Biochemist: The target is a SpoVT-AbrB domain-containing protein from Pseudoalteromonas.

Target sequence: MFFKTTVWSSGKPNNITGAGFGIRIPKEIKENIFSEQWGHVLIKTNNHSFKVDITPGFWNKCNELRNPQIGLWLIENKLNHWKSGFPSEVGVEYLGSQDFKLTTI

Starting nanobody: QVQLVESGGGVVQTGDSLMLSCTVSGHALSELNGGWFRQTPRKQREFVAAILKRDSVEIYGNSVKGRFTVSRDNAKNMVYLRMNSLKPEDTAVYFCAVIISSNRLRALLNGGAYWGQGTQVTVSS

The two are predicted to dock like this:
């Protein structure tokens, strides 16, 4: 199963380390695919695989997966800059279990 | 009382495009998650695509990713499936399906709550 979503950034993301970047998870995807029992998800890219922790903030406040390795992948693919109001888009493939793959669109 | 009528199926050639339409009656589409499934004679029904009411999030089966586009028109109460780069493997009966937004998305992914009668798509090699 595959969906598109948008990149999130903090007010001052680090375009070298990837800190302050993430991806948004649509609320209906979060509520129906994610489990509150998950402490993390495994994010796969073409070149890397890394854990992203799921915090209470993900469930209670903001629908974002945040991690510097997501940020590094965004930088590698030149998705870390966008026109205001038009955030970069990414593809997300659900692989089953707690596994997801990031792809460029 | 929700009724779904698919249209736009037919016989096409490999590499062609085709657009399917689904007319939804008996409920406002803006309150539903809509989607498409397909059935071949020898396989279980396969999820093709869905468009969620919230934020119009589009979800695709891996076999159609990058080739098919789901969309909707809430004013006309219609769901659409644009199918590009068709292959013989896409030959199937295509079903429109909807679930009420209070139903779980997992139910839609596993079969949906309300179904149309289907429309045949045949892709010749």
């Amino acid at each position: 199963m595959f969906f598109k979503t948008t990149v999130w950034s903090s007010g001052k993301p680090n375009n070298i380390t990837g800190a302050g970047f993430g991806i948004r998870i649509p609320k209906e995807i979060k509520e129906n695919i994610f489990s509150e029992q998950w402490g993390h998800v495994l994010i796969k890219t073409n070149n890397h695989s890394f854990k992203v922790d799921i915090t209470p903030g993900f469930w209670n406040k903001c629908n974002e997966l945040r991690n510097p390795q997501i940020g590094l992948w965004l930088i590698e693919n030149k998705l870390n800059h966008w026109k205001s109001g038009f955030p970069s888009e990414v593809g997300v493939e659900y692989l089953g279990s707690q596994d997801f793959k990031l792809t460029t669109i | 009382q929700v009724q779904l009528v698919e249209s736009g199926g037919g016989v096409v050639q490999t590499g062609d495009s085709l657009m399917l339409s689904c007319t939804v009656s008996g409920h406002a589409l803006s309150e539903l998650n809509g989607g498409w499934f397909r059935q071949t004679p020898r396989k279980q029904r396969e999820f093709v695509a869905a468009i969620l009411k919230r934020d119009s999030v589009e979800i695709y089966g891996n076999s159609v990713k990058g080739r098919f586009t789901v969309s909707r028109d809430n004013a006309k109460n219609m769901v659409y499936l644009r199918m590009n780069s068709l292959k013989p493997e896409d030959t199937a009966v295509y079903f429109c399906a909807v679930i009420i937004s209070s139903n779980r998305l997992r139910a839609l992914l596993n079969g949906g709550a309300y179904w149309g009668q289907g429309t045949q798509v045949t892709v010749s090699s």

Structural biologist: Every structure and change in binding here is computed, not measured.

Biochemist: Does replacing the binder's Asn103 with Arg in CDR3, numbering straight along the chain, improve binding?

Structural biologist: No, predicted binding stays about the same. Neither version settles into a reliable pose, so the starting design remains the parent sequence.

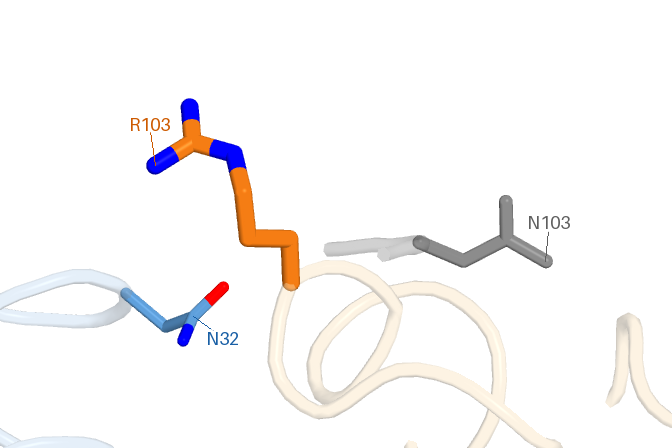
Asn103 to Arg, with the old side chain gray, the new one orange and target Asn32 blue. Dashes in these pictures mark polar contacts in a single prediction; some don't hold up in repeat predictions, and the text doesn't count them.

Biochemist: Do Leu52 to Trp, Arg54 to Asn and Val57 to Lys in CDR2, with Leu105 to Ile in CDR3, strengthen or weaken the complex?

Structural biologist: They weaken it in the prediction and are dropped. With placement still uncertain, no contact explains why.

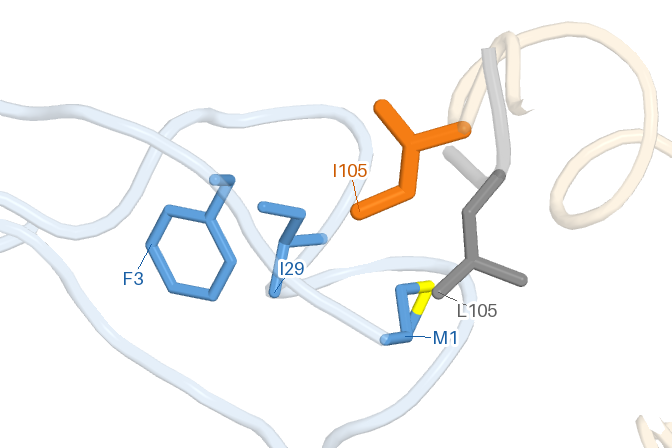
Leu105 to Ile near target Met1, Phe3 and Ile29, with the old binder laid onto the new pose.

Biochemist: How would Lys53 to Gly, in CDR2, change engagement?

Structural biologist: It strengthens predicted engagement. A defined pose emerges, with the glycine grazing target Glu28. The loop may need the extra room or glycine's backbone freedom. This becomes the parent sequence.

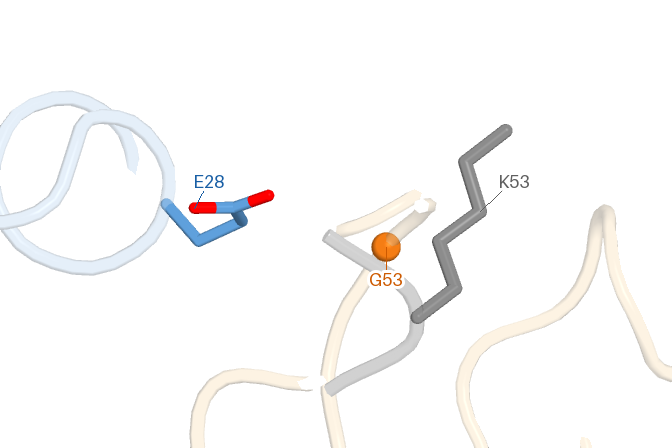
Lys53 to Gly beside target Glu28.

Biochemist: Describe the change in affinity from Ile100 to Ser in CDR3.

Structural biologist: Predicted affinity rises, and serine is kept. Neither residue steadily touches the target, so the contacts offer no explanation.

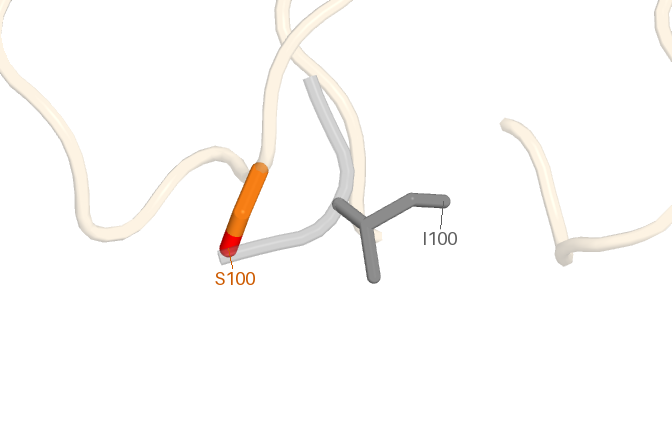
Ile100 to Ser, with no target residue close enough to draw.

Biochemist: Is combining Gly53 to Trp, Asp55 to Pro, Ile59 to Thr and Arg104 to Lys a gain or a loss?

Structural biologist: A large predicted loss, leaving no dependable pose. In the parent sequence, which stays, CDR2's Ile59 rests against target Met1 and Ile29, while the other three lie near the target helix bearing Glu28 and Asn32. No single replacement can be blamed.

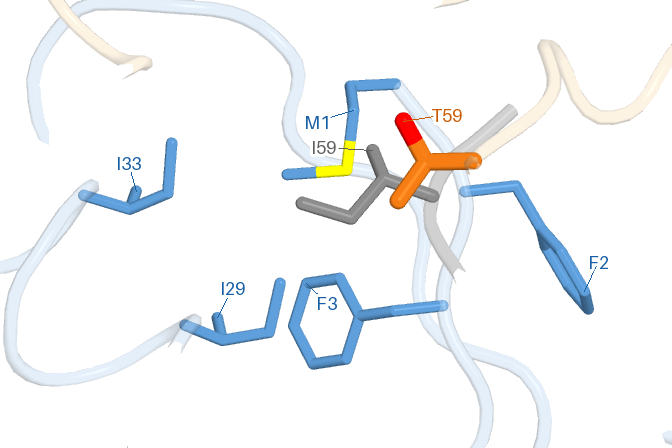
Ile59 to Thr near target Met1, Ile29 and Ile33.

Biochemist: Does Leu52 to His alone make it bind better?

Structural biologist: No, it is predicted to bind far worse, and the pose becomes uncertain. Leucine lies against target Glu28, where a flat, polar ring probably fits poorly. Leucine stays.

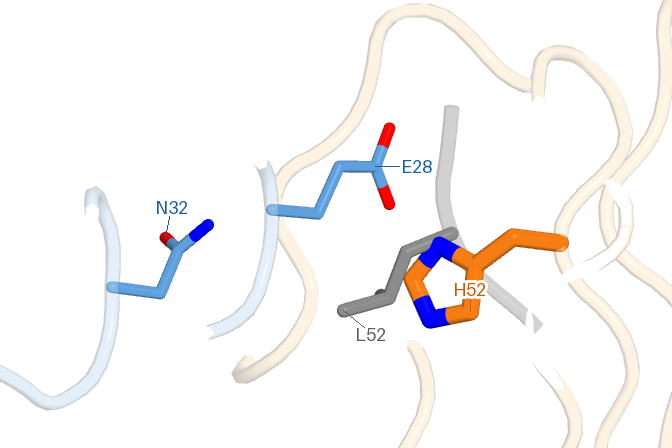
Leu52 to His near target Glu28 and Asn32.

Biochemist: Does Ala107 to Thr, in CDR3, strengthen or weaken the complex?

Structural biologist: Neither, by the prediction. Neither side chain makes lasting contact with the target, and the parent sequence is unchanged.

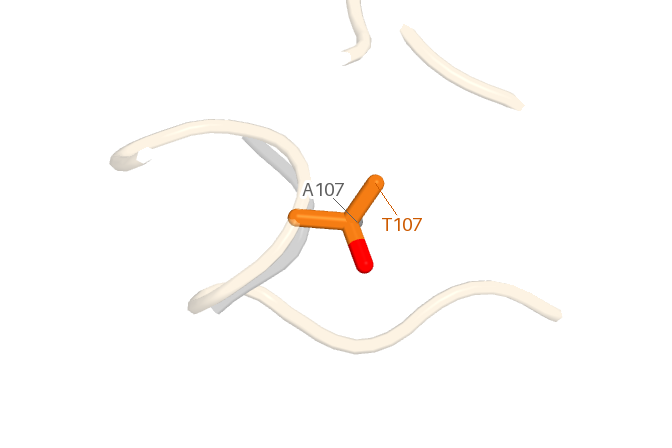
Ala107 to Thr, with no target residue within drawing range.

Biochemist: How would Leu52 to Lys, Gly53 to Ala, Glu58 to Tyr and Arg104 to Lys affect engagement?

Structural biologist: They greatly weaken predicted engagement and are discarded. No clear pose survives. Leu52's packing on target Glu28 is at stake, along with light contacts such as Glu58's with target Phe2 and Phe3, but the effects cannot be separated.

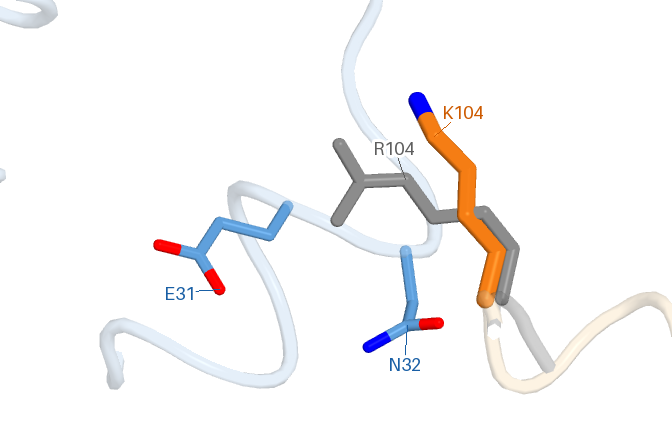
Arg104 to Lys near target Glu31 and Asn32, with the variant laid onto the earlier pose.

Biochemist: What happens to affinity with Asp55 to Asn in CDR2?

Structural biologist: Predicted affinity rises. Aspartate puts a negative charge close to target Glu28, whereas the neutral amide hydrogen-bonds to it and packs against it, probably turning repulsion into attraction. The binder's Leu52 and Arg104 also gain packing on target Asn32, and Arg104 hydrogen-bonds to its backbone. This is the new parent sequence.

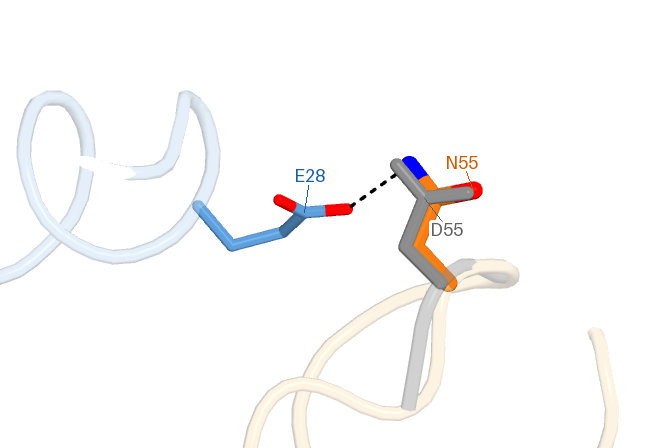
Asp55 to Asn beside target Glu28.

Biochemist: Is the step with Leu52 to Gly, Ile59 to Leu, Arg104 to Gly and Leu105 to Asn a gain or a loss?

Structural biologist: Seemingly a heavy loss, with no convincing modelled pose, so it is dropped. The glycines remove Leu52's packing and the side chain through which Arg104 hydrogen-bonds to the backbone of target Glu31, Asn32 and Phe34. Ile59 and Leu105 also pack against the target, so the blame could lie with any of them.

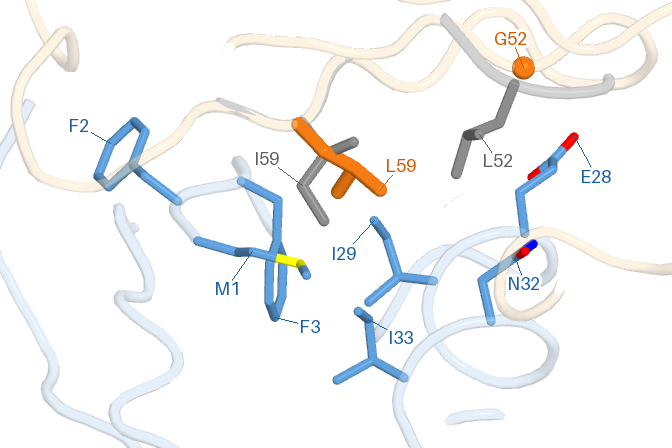
Ile59 to Leu and Leu52 to Gly near target Met1, Glu28, Ile29 and Asn32, laid onto the earlier pose.

Biochemist: Does Gly53 to Gln improve binding?

Structural biologist: No, predicted binding is far worse, so glycine stays. It only brushes target Glu28, yet every design with another residue here lacks a settled pose. That suggests a need for space or flexibility.

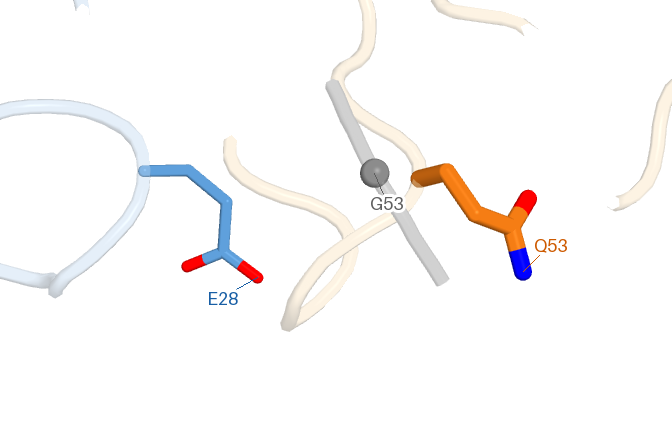
Gly53 to Gln beside target Glu28, laid onto the earlier pose.

Biochemist: Does Arg106 to Met, in CDR3, strengthen or weaken the complex?

Structural biologist: It strengthens the modelled complex and is carried forward. Arginine skims target Ile33 and Tyr94, while methionine skims target Met1. An uncharged chain may suit these hydrophobic neighbors better. The binder's Arg104 also gains a hydrogen bond to the backbone of target Ile33.

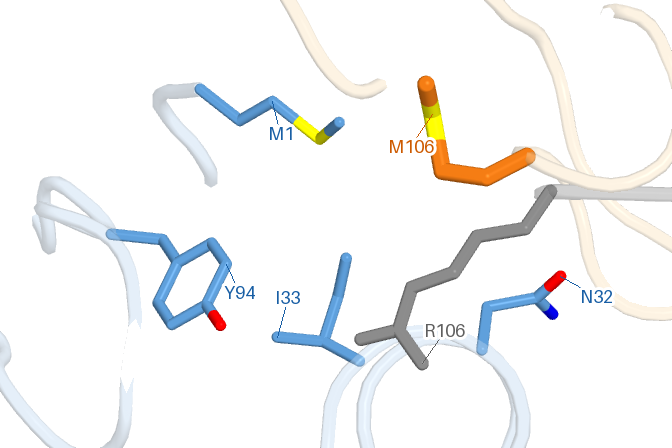
Arg106 to Met near target Met1, Ile33 and Tyr94.

Biochemist: How would Leu52 to Pro, Val57 to Glu, Asn103 to Arg and Arg104 to Pro change engagement?

Structural biologist: Predicted engagement weakens sharply, the pose is lost, and the parent sequence stands. Val57 packs against target Pro26, Glu28 and Ile29, where glutamate would bring like charges together, and proline cannot donate Arg104's hydrogen bonds. Both are plausible causes, but neither is isolated.

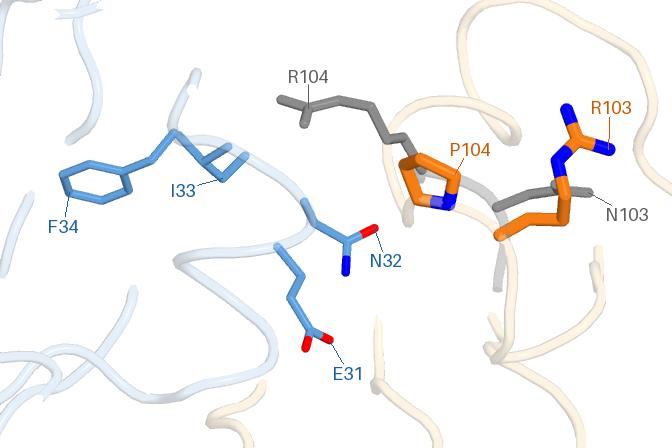
Arg104 to Pro and Asn103 to Arg near target Glu31 to Phe34, laid onto the earlier pose.

Biochemist: Describe the affinity change from Asn55 to Gly.

Structural biologist: Predicted affinity falls. Asparagine's hydrogen bond and packing with target Glu28 dwindle to a faint touch, which likely accounts for it. The parent sequence keeps asparagine.

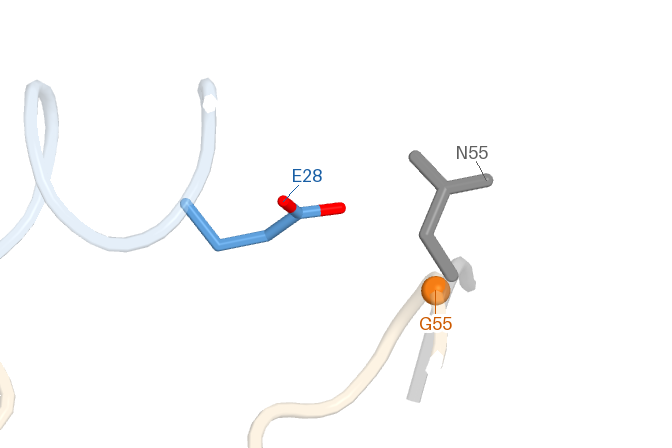
Asn55 to Gly beside target Glu28.

Biochemist: Is Ile59 to Asn a gain or a loss?

Structural biologist: A large computed loss. Isoleucine nestles against target Met1, Ile29 and Ile33, while asparagine packs only against Ile29. A polar amide seems a poor match for that greasy patch, and isoleucine stays.

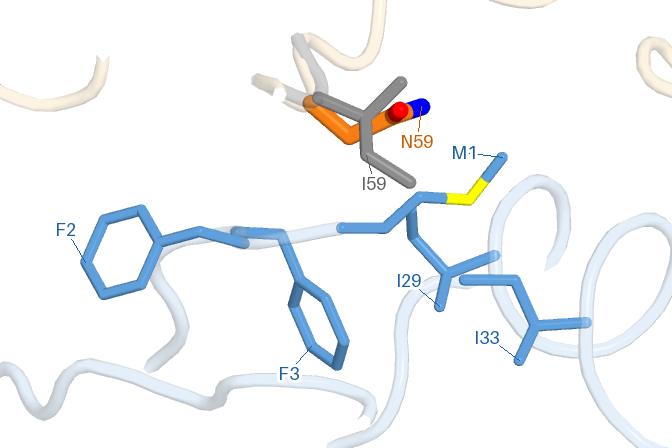
Ile59 to Asn near target Met1, Ile29 and Ile33.

Biochemist: Do Leu52 to His, Asn55 to Arg, Val57 to Tyr and Arg104 to Asn improve binding?

Structural biologist: No, predicted binding is far worse, with no reliable pose, and none is kept. All four original residues pack against the target's helix, and Asn55 and Arg104 donate hydrogen bonds. Histidine at 52 is very damaging alone, so this says little about the others.

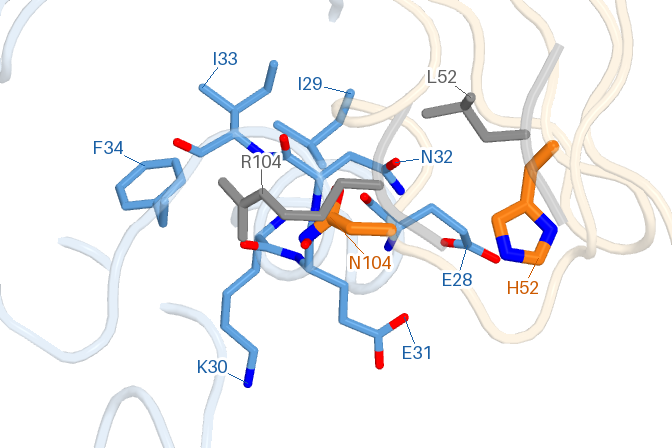
Arg104 to Asn and Leu52 to His near target Glu28 to Phe34, laid onto the earlier pose.

Biochemist: Do Asn33 to Gln in CDR1, Asn55 to Gly, Asn103 to Arg and Ala113 to Gly in CDR3 strengthen or weaken the complex?

Structural biologist: They strengthen it in the prediction, and all are kept. The longer Gln33 hydrogen-bonds to target Asn32, which Asn33 only grazes, and the binder's framework Asn62 gains packing and a hydrogen bond with target Met1. Position 103 still just brushes target Asn32, and 113 has no steady contact.

There are costs: Gly55 gives up the bond to target Glu28, Arg104 its bond to target Ile33, and Leu105 its packing on target Asn32. Since Gly55 alone is predicted to hurt, the other replacements apparently compensate, though none can take sole credit.

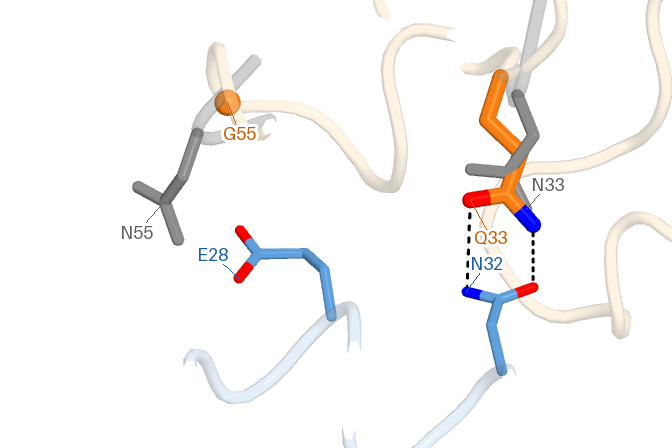
Asn55 to Gly and Asn33 to Gln near target Glu28 and Asn32.

Biochemist: Which design is best overall?

Structural biologist: That last one, with a confidently modelled interface and far better predicted binding than the start: QVQLVESGGGVVQTGDSLMLSCTVSGHALSELQGGWFRQTPRKQREFVAAILGRGSVEIYGNSVKGRFTVSRDNAKNMVYLRMNSLKPEDTAVYFCAVISSSRRLMALLNGGGYWGQGTQVTVSS

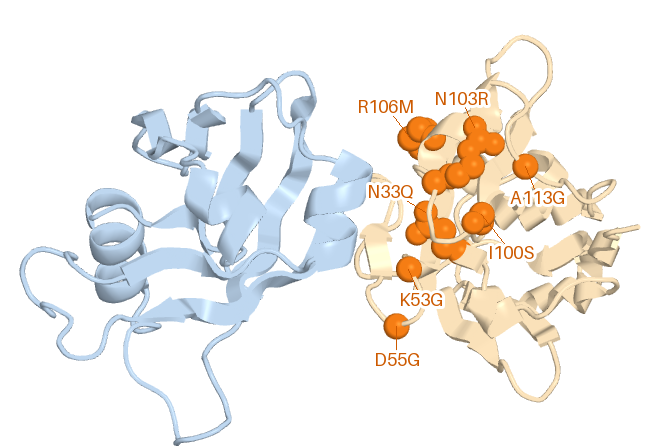
The final complex, with the target pale blue, the binder pale orange and side chains that differ from the start as orange spheres.

Biochemist: What does this target want from a binder?

Structural biologist: The predictions favor aliphatic side chains at binder positions 52, 57 and 59, covering target Met1, Pro26 and the helix from Glu28 to Ile33. Leu52 and Ile59 have the clearest support. Around target Asn32 they favor hydrogen bonding, from Gln33, from Leu105's backbone, and from Arg104 reaching the target's backbone.

The binder's framework holds the target's first strand. Phe47 and Asn62 meet target Met1, Tyr60 pairs backbones with target Phe2, and Lys65 packs on Phe2 and forms a salt bridge with target Glu93.

The predictions also prefer Gly53, Ser100, Met106 and a neutral residue at 55. They argue against a side chain at 53, negative charge beside target Glu28, and polar replacements for Leu52 or Ile59.